Researcher: The target is a Streptomyces protein annotated as containing a large polyvalent protein associated domain: MFEIRVVCSPTEAPEITKALEETFTTGPVRRYATRDGERVRLYVTAEQQPSHWPAPETAYATAPSVISEIGWTARGVRDCLHGIHVREFWLRKAALLDRVALTDDDPVSSDAATLAVEAARRLMDIDQTAGLGPNGYADGPYTPDHPDSIRDPRGYVRQEYAVWKRHH

The starting design is an 85-residue minibinder: MSEELFKKFQEFLEKIKEELEEEDPELKDKLSFSYSDGTYTLRLPDMVLEFTEDEFEEIAKNPTEKNFLKFFAKLMANGDKIIIR

The two are predicted to dock like this:
């Protein structure tokens, strides 16, 4: 739980309030005019919204071991460079990095987490270009261009890995 | 580098070798680990991973299986460490 404090113009305040309420789970937004009356102060208690992505334990329940996935990813680099199994490579690489990051003491800001986000964004670029469909491209409810996917690329990977694993 | 840390890493690599060979028998006798002149080399069928003693010691400050796994995942994600044969 944390507090958000914003100083903005009165005309901006409704849109900023809406953005805060859409991004976080918030308490009541309190508004106070500044002394000169040209701006307002917004105060709100907030916390991160509950995730609507599959839990890691669910998404990766049938995943091969981390060691096995390291081996598979290493063997797949050459094929990926030649345009073979490109989506599967990036999906499994992103999932591998996500799984590693989740075991870190800092699962959000570690080096592994940064690499997981980068791989996830690469997968999302592939899925955006290839289009949607049941045959291996973006088959979950949240598309790669969805605001929630952009906000949480690792969540997108968990969604897509869970769907992919059911069919493979 | 501590000889004890090196031995713990070799024990970890042997565990990985066994697990990888169970899932892919083609890896038998194709996975090797060596050290020469400040550089560690991990050889796989289609690639070679090279890393320095300094890189290894940073990870080995807390030499757990989890931290060794994180080290490998980072090497695999960083194309600078991958040499494709």
């Amino acid at each position: 739980m944390f507090e958000i404090r914003v100083v903005c113009s009165p005309t901006e305040a409704p849109e900023i309030t809406k953005a805060l309420e859409e991004t976080f789970t918030t308490g009541p937004v309190r508004r106070y005019a500044t002394r000169d009356g040209e701006r307002v102060r917004l105060y709100v208690t907030a916390e991160q919204q509950p995730s609507h992505w599959p839990a890691p334990e669910t998404a990766y329940a049938t995943a091969p071991s981390v060691i096995s996935e390291i081996g598979w990813t290493a063997r797949g680099v050459r094929d990926c460079l030649h345009g073979i199994h490109v989506r599967e490579f990036w999906l499994r690489k992103a999932a591998l990095l996500d799984r590693v990051a989740l075991t870190d003491d800092d699962p959000v800001s570690s080096d592994a987490a940064t690499l997981a986000v980068e791989a996830a964004r690469r997968l999302m670029d592939i899925d955006q270009t290839a289009g949607l469909g049941p045959n291996g491209y973006a088959d979950g409810p949240y598309t790669p261009d969805h605001p929630d996917s952009i906000r949480d690329p690792r969540g997108y990977v968990r969604q897509e890995y869970a769907v992919w694993k059911r069919h493979h | 580098m501590s000889e004890e840390l090196f031995k713990k890493f070799q024990e970890f690599l042997e565990k990985i070798k066994e697990e990888l060979e169970e899932e892919d028998p083609e890896l038998k006798d194709k996975l090797s680990f060596s050290y020469s002149d400040g550089t560690y080399t991990l050889r796989l069928p289609d690639m070679v991973l090279e890393f320095t003693e300094d890189e290894f010691e940073e990870i080995a400050k807390n030499p757990t299986e989890k931290n060794f796994l994180k080290f490998f995942a980072k090497l695999m994600a960083n194309g600078d460490k991958i040499i494709i044969r």

How does it sit?

Modeller: The binder's helix 4 lies along the target's helices, with F72 on target I70, A73 on V100, M76 on A74, and A77 on L97 and L115. Its K70 and K74 form salt bridges with target D104 and D111, while its helix 1 covers target I67. All structures and binding changes here are computed, not measured.

Researcher: Each round mutates the incumbent, the best binder so far. L20 rests on target I67, and R85's backbone hydrogen-bonds to target R78. What does L20F/R85F do to the strength of the complex?

Modeller: Nothing notable is predicted, so the starting design stays. F20 still covers I67 and F85 only grazes R78, while binder I16 and E23 lose their contacts. The larger ring seems to fit without adding much.

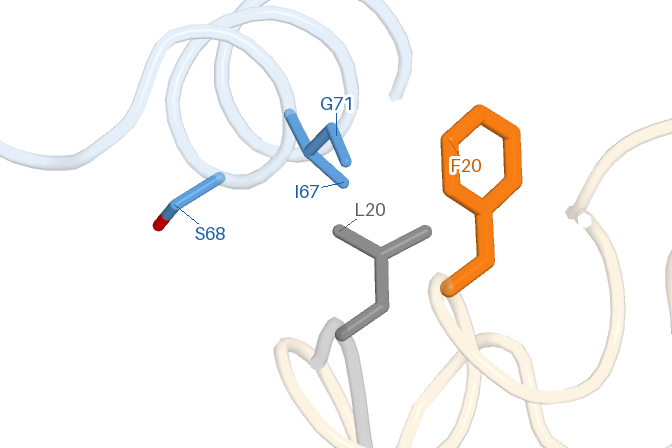
L20F beside target I67, S68 and G71, with the old side chain gray, the new one orange and target residues blue. Each close-up shows one of several predicted models, with close polar atoms joined by dashes; some don't hold up in repeat predictions, and the text doesn't count them.

Researcher: Besides L20 on target I67, E23 hydrogen-bonds to target S68. Should I prioritize L20V/E23R?

Modeller: No, predicted binding falls, and no reliable pose emerges. Valine may be too short to reach I67, or arginine may suit S68 poorly.

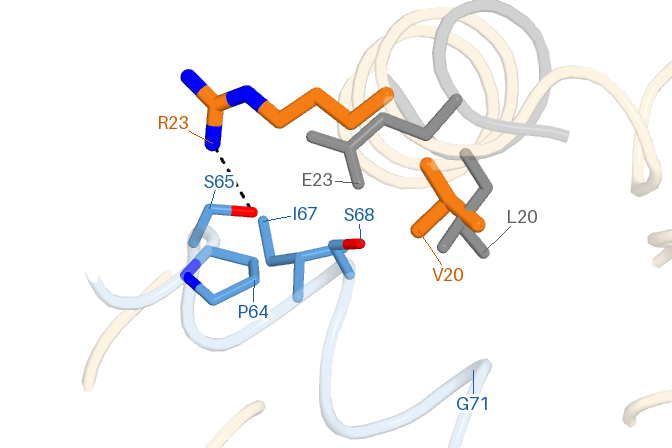
L20V and E23R near target S65, I67 and S68.

Researcher: E23 still holds target S68, and F72 lies against target I70. How does E23D/F72G affect recognition?

Modeller: Recognition is predicted to suffer, and the binder's placement becomes uncertain. Aspartate keeps the charge, so I suspect glycine, which removes a hydrophobic contact and tends to destabilize helices.

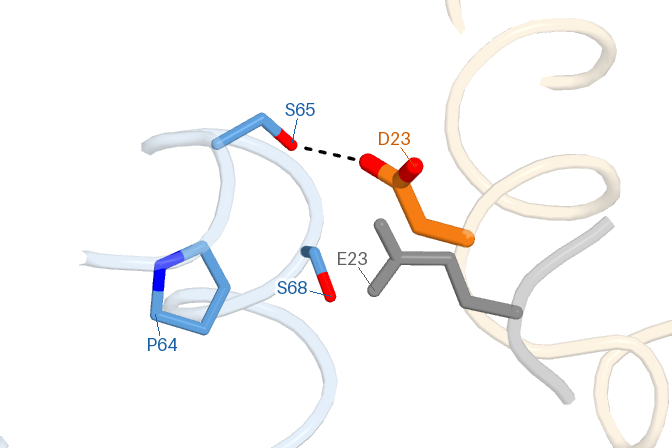
E23D near target P64, S65 and S68.

Researcher: F72 meets target I70, and M76 meets target A74. What does F72L/M76V do to the complex?

Modeller: It strengthens it in the prediction and becomes the incumbent. The pose shifts: L72 keeps I70, and V76 touches I70, T73 and A74. Helix 1 loses some contacts, but binder D46 and L69 reach target R75 and V66. Smaller hydrophobic side chains may let the helices nest better.

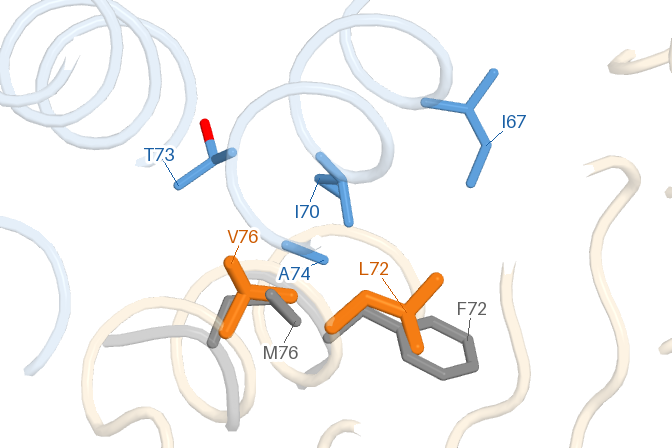
F72L and M76V against target I67, I70, T73 and A74.

Researcher: E23 now has no steady partner, M47 touches target G71 and A74, and A73 touches target I70 and V100. Is E23V/M47Q/A73K a priority?

Modeller: No, predicted binding falls sharply, with no dependable pose. Lysine probably crowds a hydrophobic spot that alanine fits, though the more polar Q47 could also hurt.

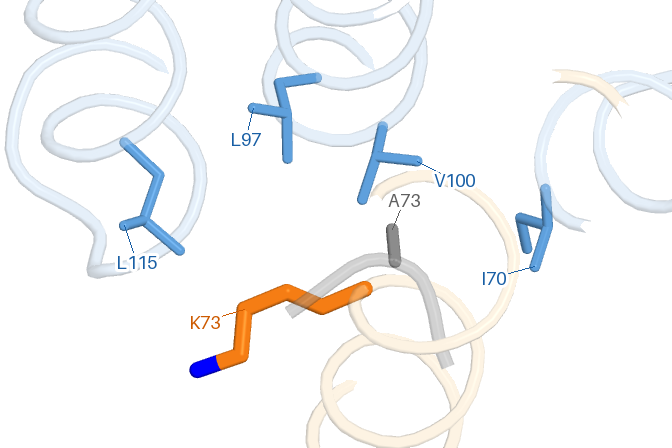
A73K near target I70, L97, V100 and L115, with the variant laid onto the earlier design's pose.

Researcher: N62 and I83 make no lasting contact, while I84 leans on target A74 and R75. Help me understand how N62K/I83L/I84D affects recognition.

Modeller: Predicted recognition improves, and this becomes the incumbent. The binder shifts again: K62 pairs with target D105, L83 lies on target V77 and L81, and D84 has no steady partner. Binder E23 regains target S68. The new salt bridge and hydrophobic contact could both contribute.

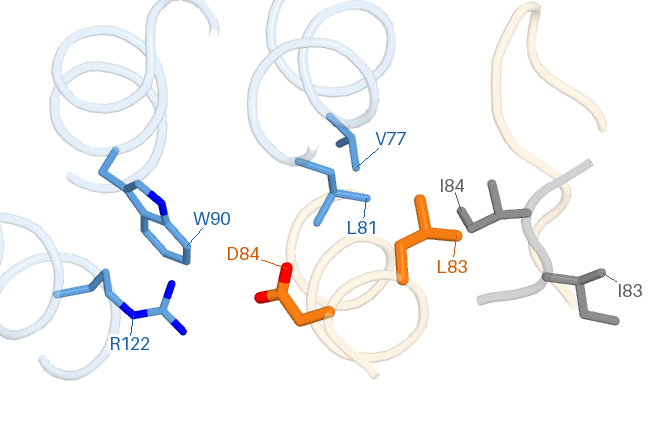
I83L and I84D near target V77, L81, W90 and R122, with the old binder laid onto the new pose.

Researcher: E23 bonds to target S68, K66 bonds to the backbone of target T103, and G79 has no regular contact. What does E23D/K66A/G79S do to the strength of the complex?

Modeller: It strengthens it greatly in the model, so all three are carried forward. D23 keeps the S68 bond, which supports blaming F72G earlier. Neither A66 nor S79 has a steady partner, and binder K70 takes over T103 while losing target D104. These contacts don't explain so large a gain, though replacing glycine may steady helix 4.

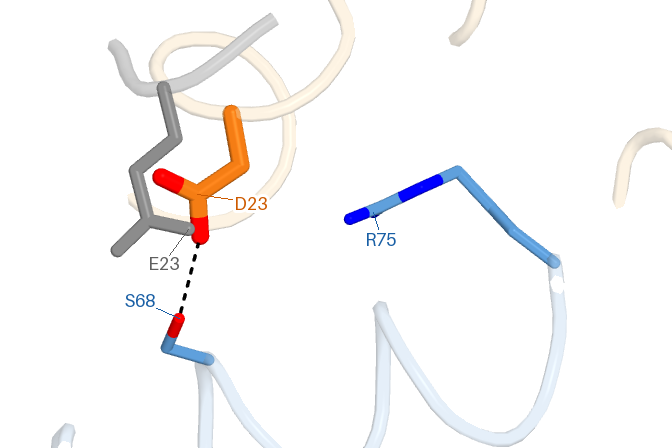
E23D with target S68 and R75.

Researcher: F71 only brushes target V108, and A73 sits on target I70. Should I prioritize F71W/A73E?

Modeller: No, expected binding drops steeply, and no convincing pose is found. Both charged replacements for A73 come with large losses, suggesting a tight, nonpolar site, but neither is tested alone.

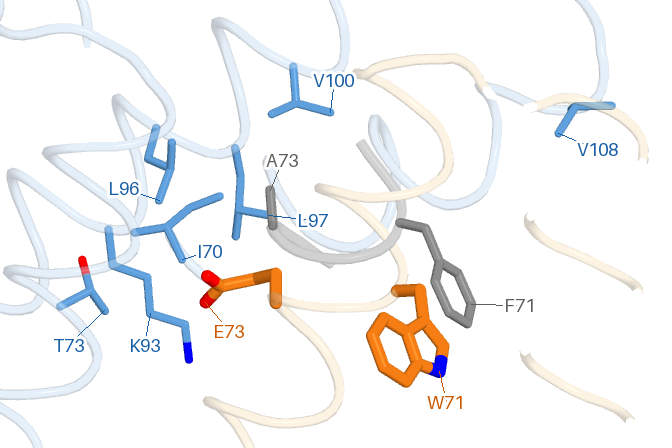
F71W and A73E near target I70, L97, V100 and V108.

Researcher: P45 has no steady contact. A77 touches target K93 and L97, its backbone hydrogen-bonding to K93. How does P45A/A77K affect recognition?

Modeller: Recognition is predicted to improve, giving a new incumbent with a shifted pose. K77 runs along target L97, L115 and A119 and forms a salt bridge with E118, while A45 just grazes target A74. Lysine plausibly suits this spot because its carbon chain covers hydrophobic surface and its tip finds an acid, though P45A may contribute too.

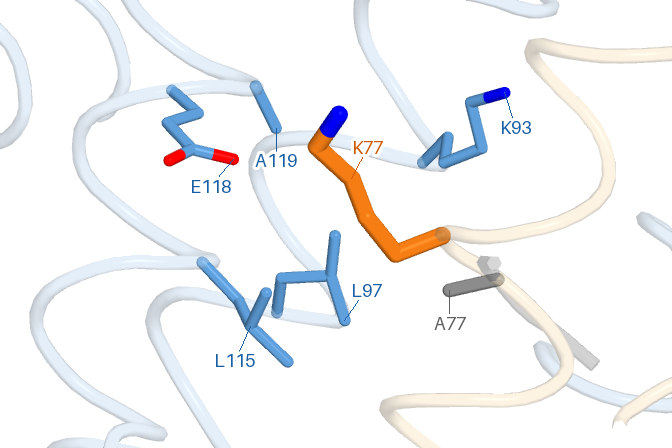
A77K among target K93, L97, L115, E118 and A119.

Researcher: L69 contacts target V66 and V100. D80 rests on target W90 and pairs with K93, and L83 nestles among target C80, L81, F89 and W90. What does L69G/D80S/L83R do to the complex?

Modeller: It weakens it severely in the prediction. G69 loses its contacts, S80 keeps W90 but not the salt bridge, and R83 scarcely reaches L81. Binder K74 and K77 also lose some packing. Giving up hydrophobic anchors at both ends of the helix probably costs much of the fit.

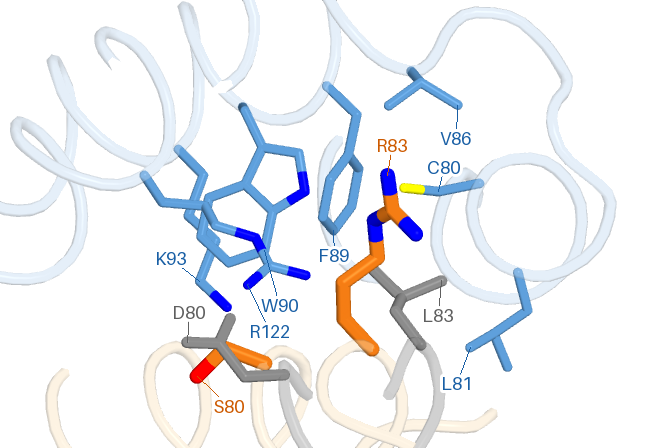
D80S and L83R near target C80, L81, F89, W90 and K93.

Researcher: Neither K30 nor D54 has a steady target contact. Should I prioritize K30Q/D54E?

Modeller: No particular reason to; predicted binding is about the same. The new residues also stay off the target, and the incumbent stands.

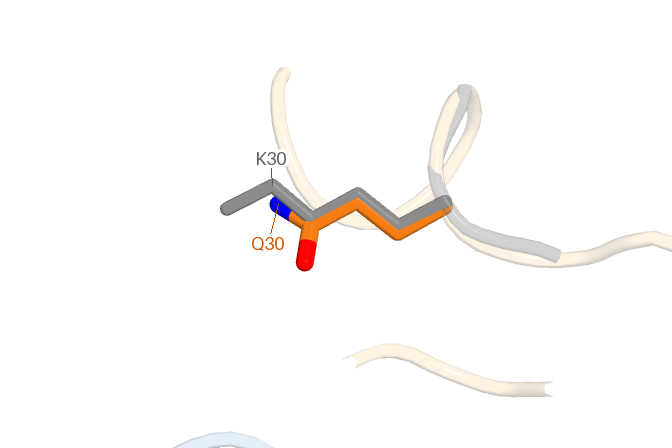
K30Q, with no target residue close enough to draw.

Researcher: E19 touches target I67, L27 touches target G71 and R75, and L72 touches target I70. What is the effect of E19R/L27A/L72E on recognition?

Modeller: Predicted recognition suffers badly, and the pose becomes unreliable. Glutamate against hydrophobic I70 is a likely cause, consistent with phenylalanine and leucine being accommodated there. Shortening L27 may add to the loss.

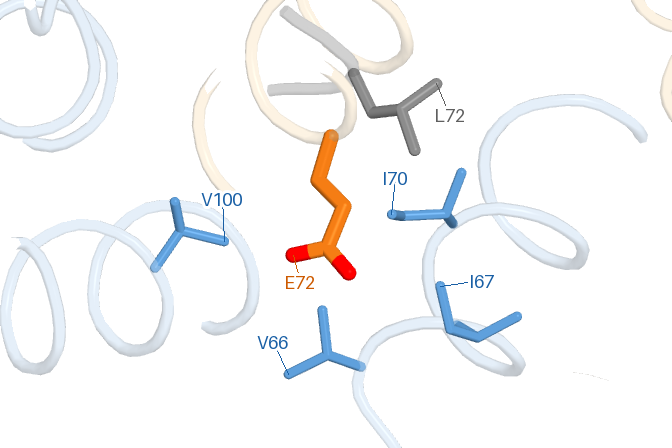
L72E near target V66, I67, I70 and V100.

Researcher: K74 pairs with target D111 and lies on L115. V76 fits among target I70, K93 and L96. What does K74N/V76Y do to the strength of the complex?

Modeller: The prediction is a much weaker complex, with no trustworthy pose. Asparagine cannot make the salt bridge, and tyrosine is probably too bulky for valine's niche.

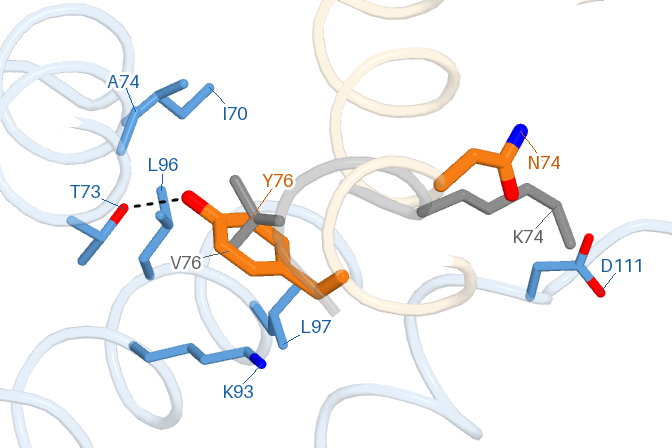
K74N and V76Y near target I70, K93, L96 and D111.

Researcher: P25 and N67 have no lasting partners on the target. Is P25E/N67S worth prioritizing?

Modeller: Not especially; expected binding is essentially unchanged. Neither replacement engages the target, so the incumbent stays.

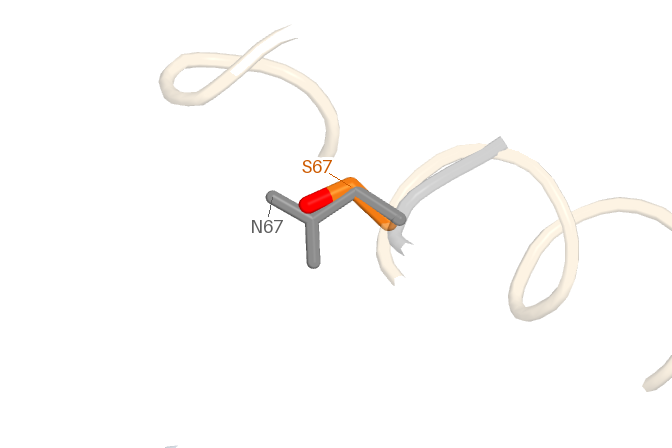
N67S, with no target residue within drawing range.

Researcher: A45 grazes target A74, M47 lies on A74 and V77, and K61 skims target D106 and S109. How does A45K/M47F/K61V affect recognition?

Modeller: It suffers heavily in the prediction. F47 adds target T73, K45 brushes A74 and R75, and V61 has no steady contact. Meanwhile binder L69 loses target V66 and V100, and L27 loses R75. The rigid ring may prop the binder out of position, or K45 may be repelled by R75.

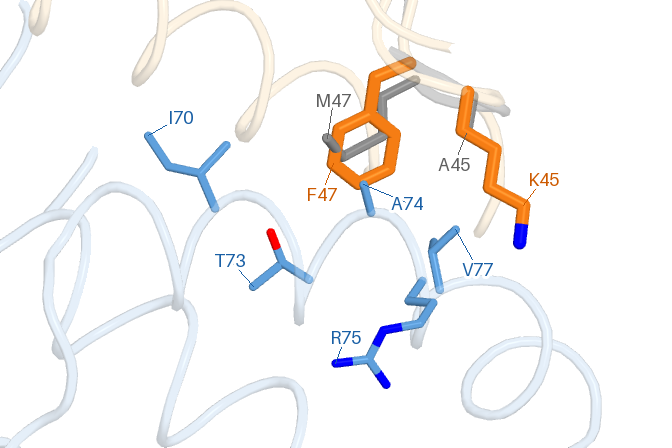
A45K and M47F near target T73, A74, R75 and V77.

Researcher: E21 and K28 make no steady target contact. What does E21A/K28R do to the complex?

Modeller: Nothing notable, by prediction. Both positions remain out of contact, and the incumbent is kept.

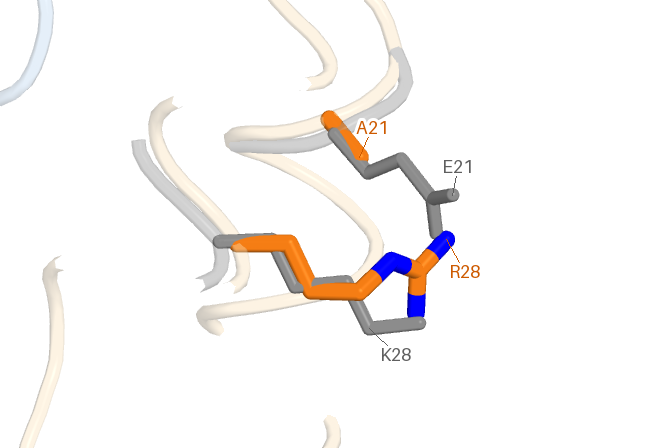
E21A and K28R, with no target residue near enough to show.

Researcher: Which design is best overall?

Modeller: The one carrying E23D/P45A/N62K/K66A/F72L/M76V/A77K/G79S/I83L/I84D: MSEELFKKFQEFLEKIKEELEEDDPELKDKLSFSYSDGTYTLRLADMVLEFTEDEFEEIAKKPTEANFLKFLAKLVKNSDKILDR

It is predicted to bind far better than the start, with a confidently modelled interface. In this pose, binder S79 hydrogen-bonds to target K93 and D84 pairs with target R122, contacts absent when those mutations first appear.

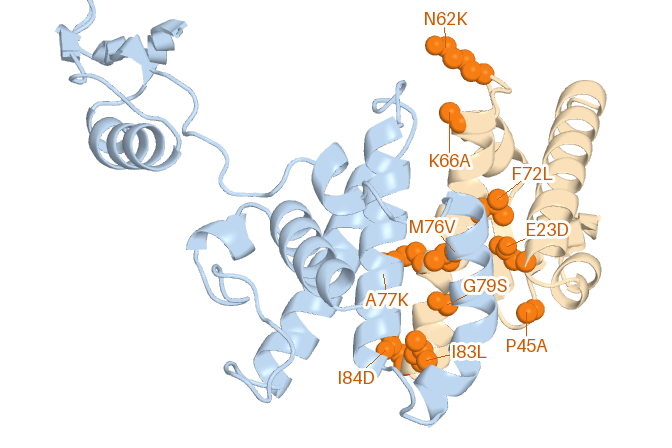
The final complex, with the target pale blue, the binder pale orange and side chains that differ from the start as orange spheres.

Researcher: So what does this target want from a binder?

Modeller: The predictions favor a helix with a closely fitted hydrophobic face: binder L69 on target V66 and V100, L72 and V76 on I70, a small A73 on V100, and L83 by F89 and W90. Alongside it, binder I16 and L20 cover target I67, and a flexible M47 covers A74 and V77.

Around that core they favor complementary charges: binder K70, K74 and K77 facing target D104, D111 and E118, and binder D24, D46, D80 and D84 facing target R75, R78, K93 and R122. An acidic residue at binder position 23 bonds to target S68.

They disfavor charge at binder positions 72, 73 and 83, glycine at 69 or 72, and aromatic bulk at 47 or 76, while swaps confined to positions off the interface change little. Every round combines mutations, so these preferences for single positions remain inferences.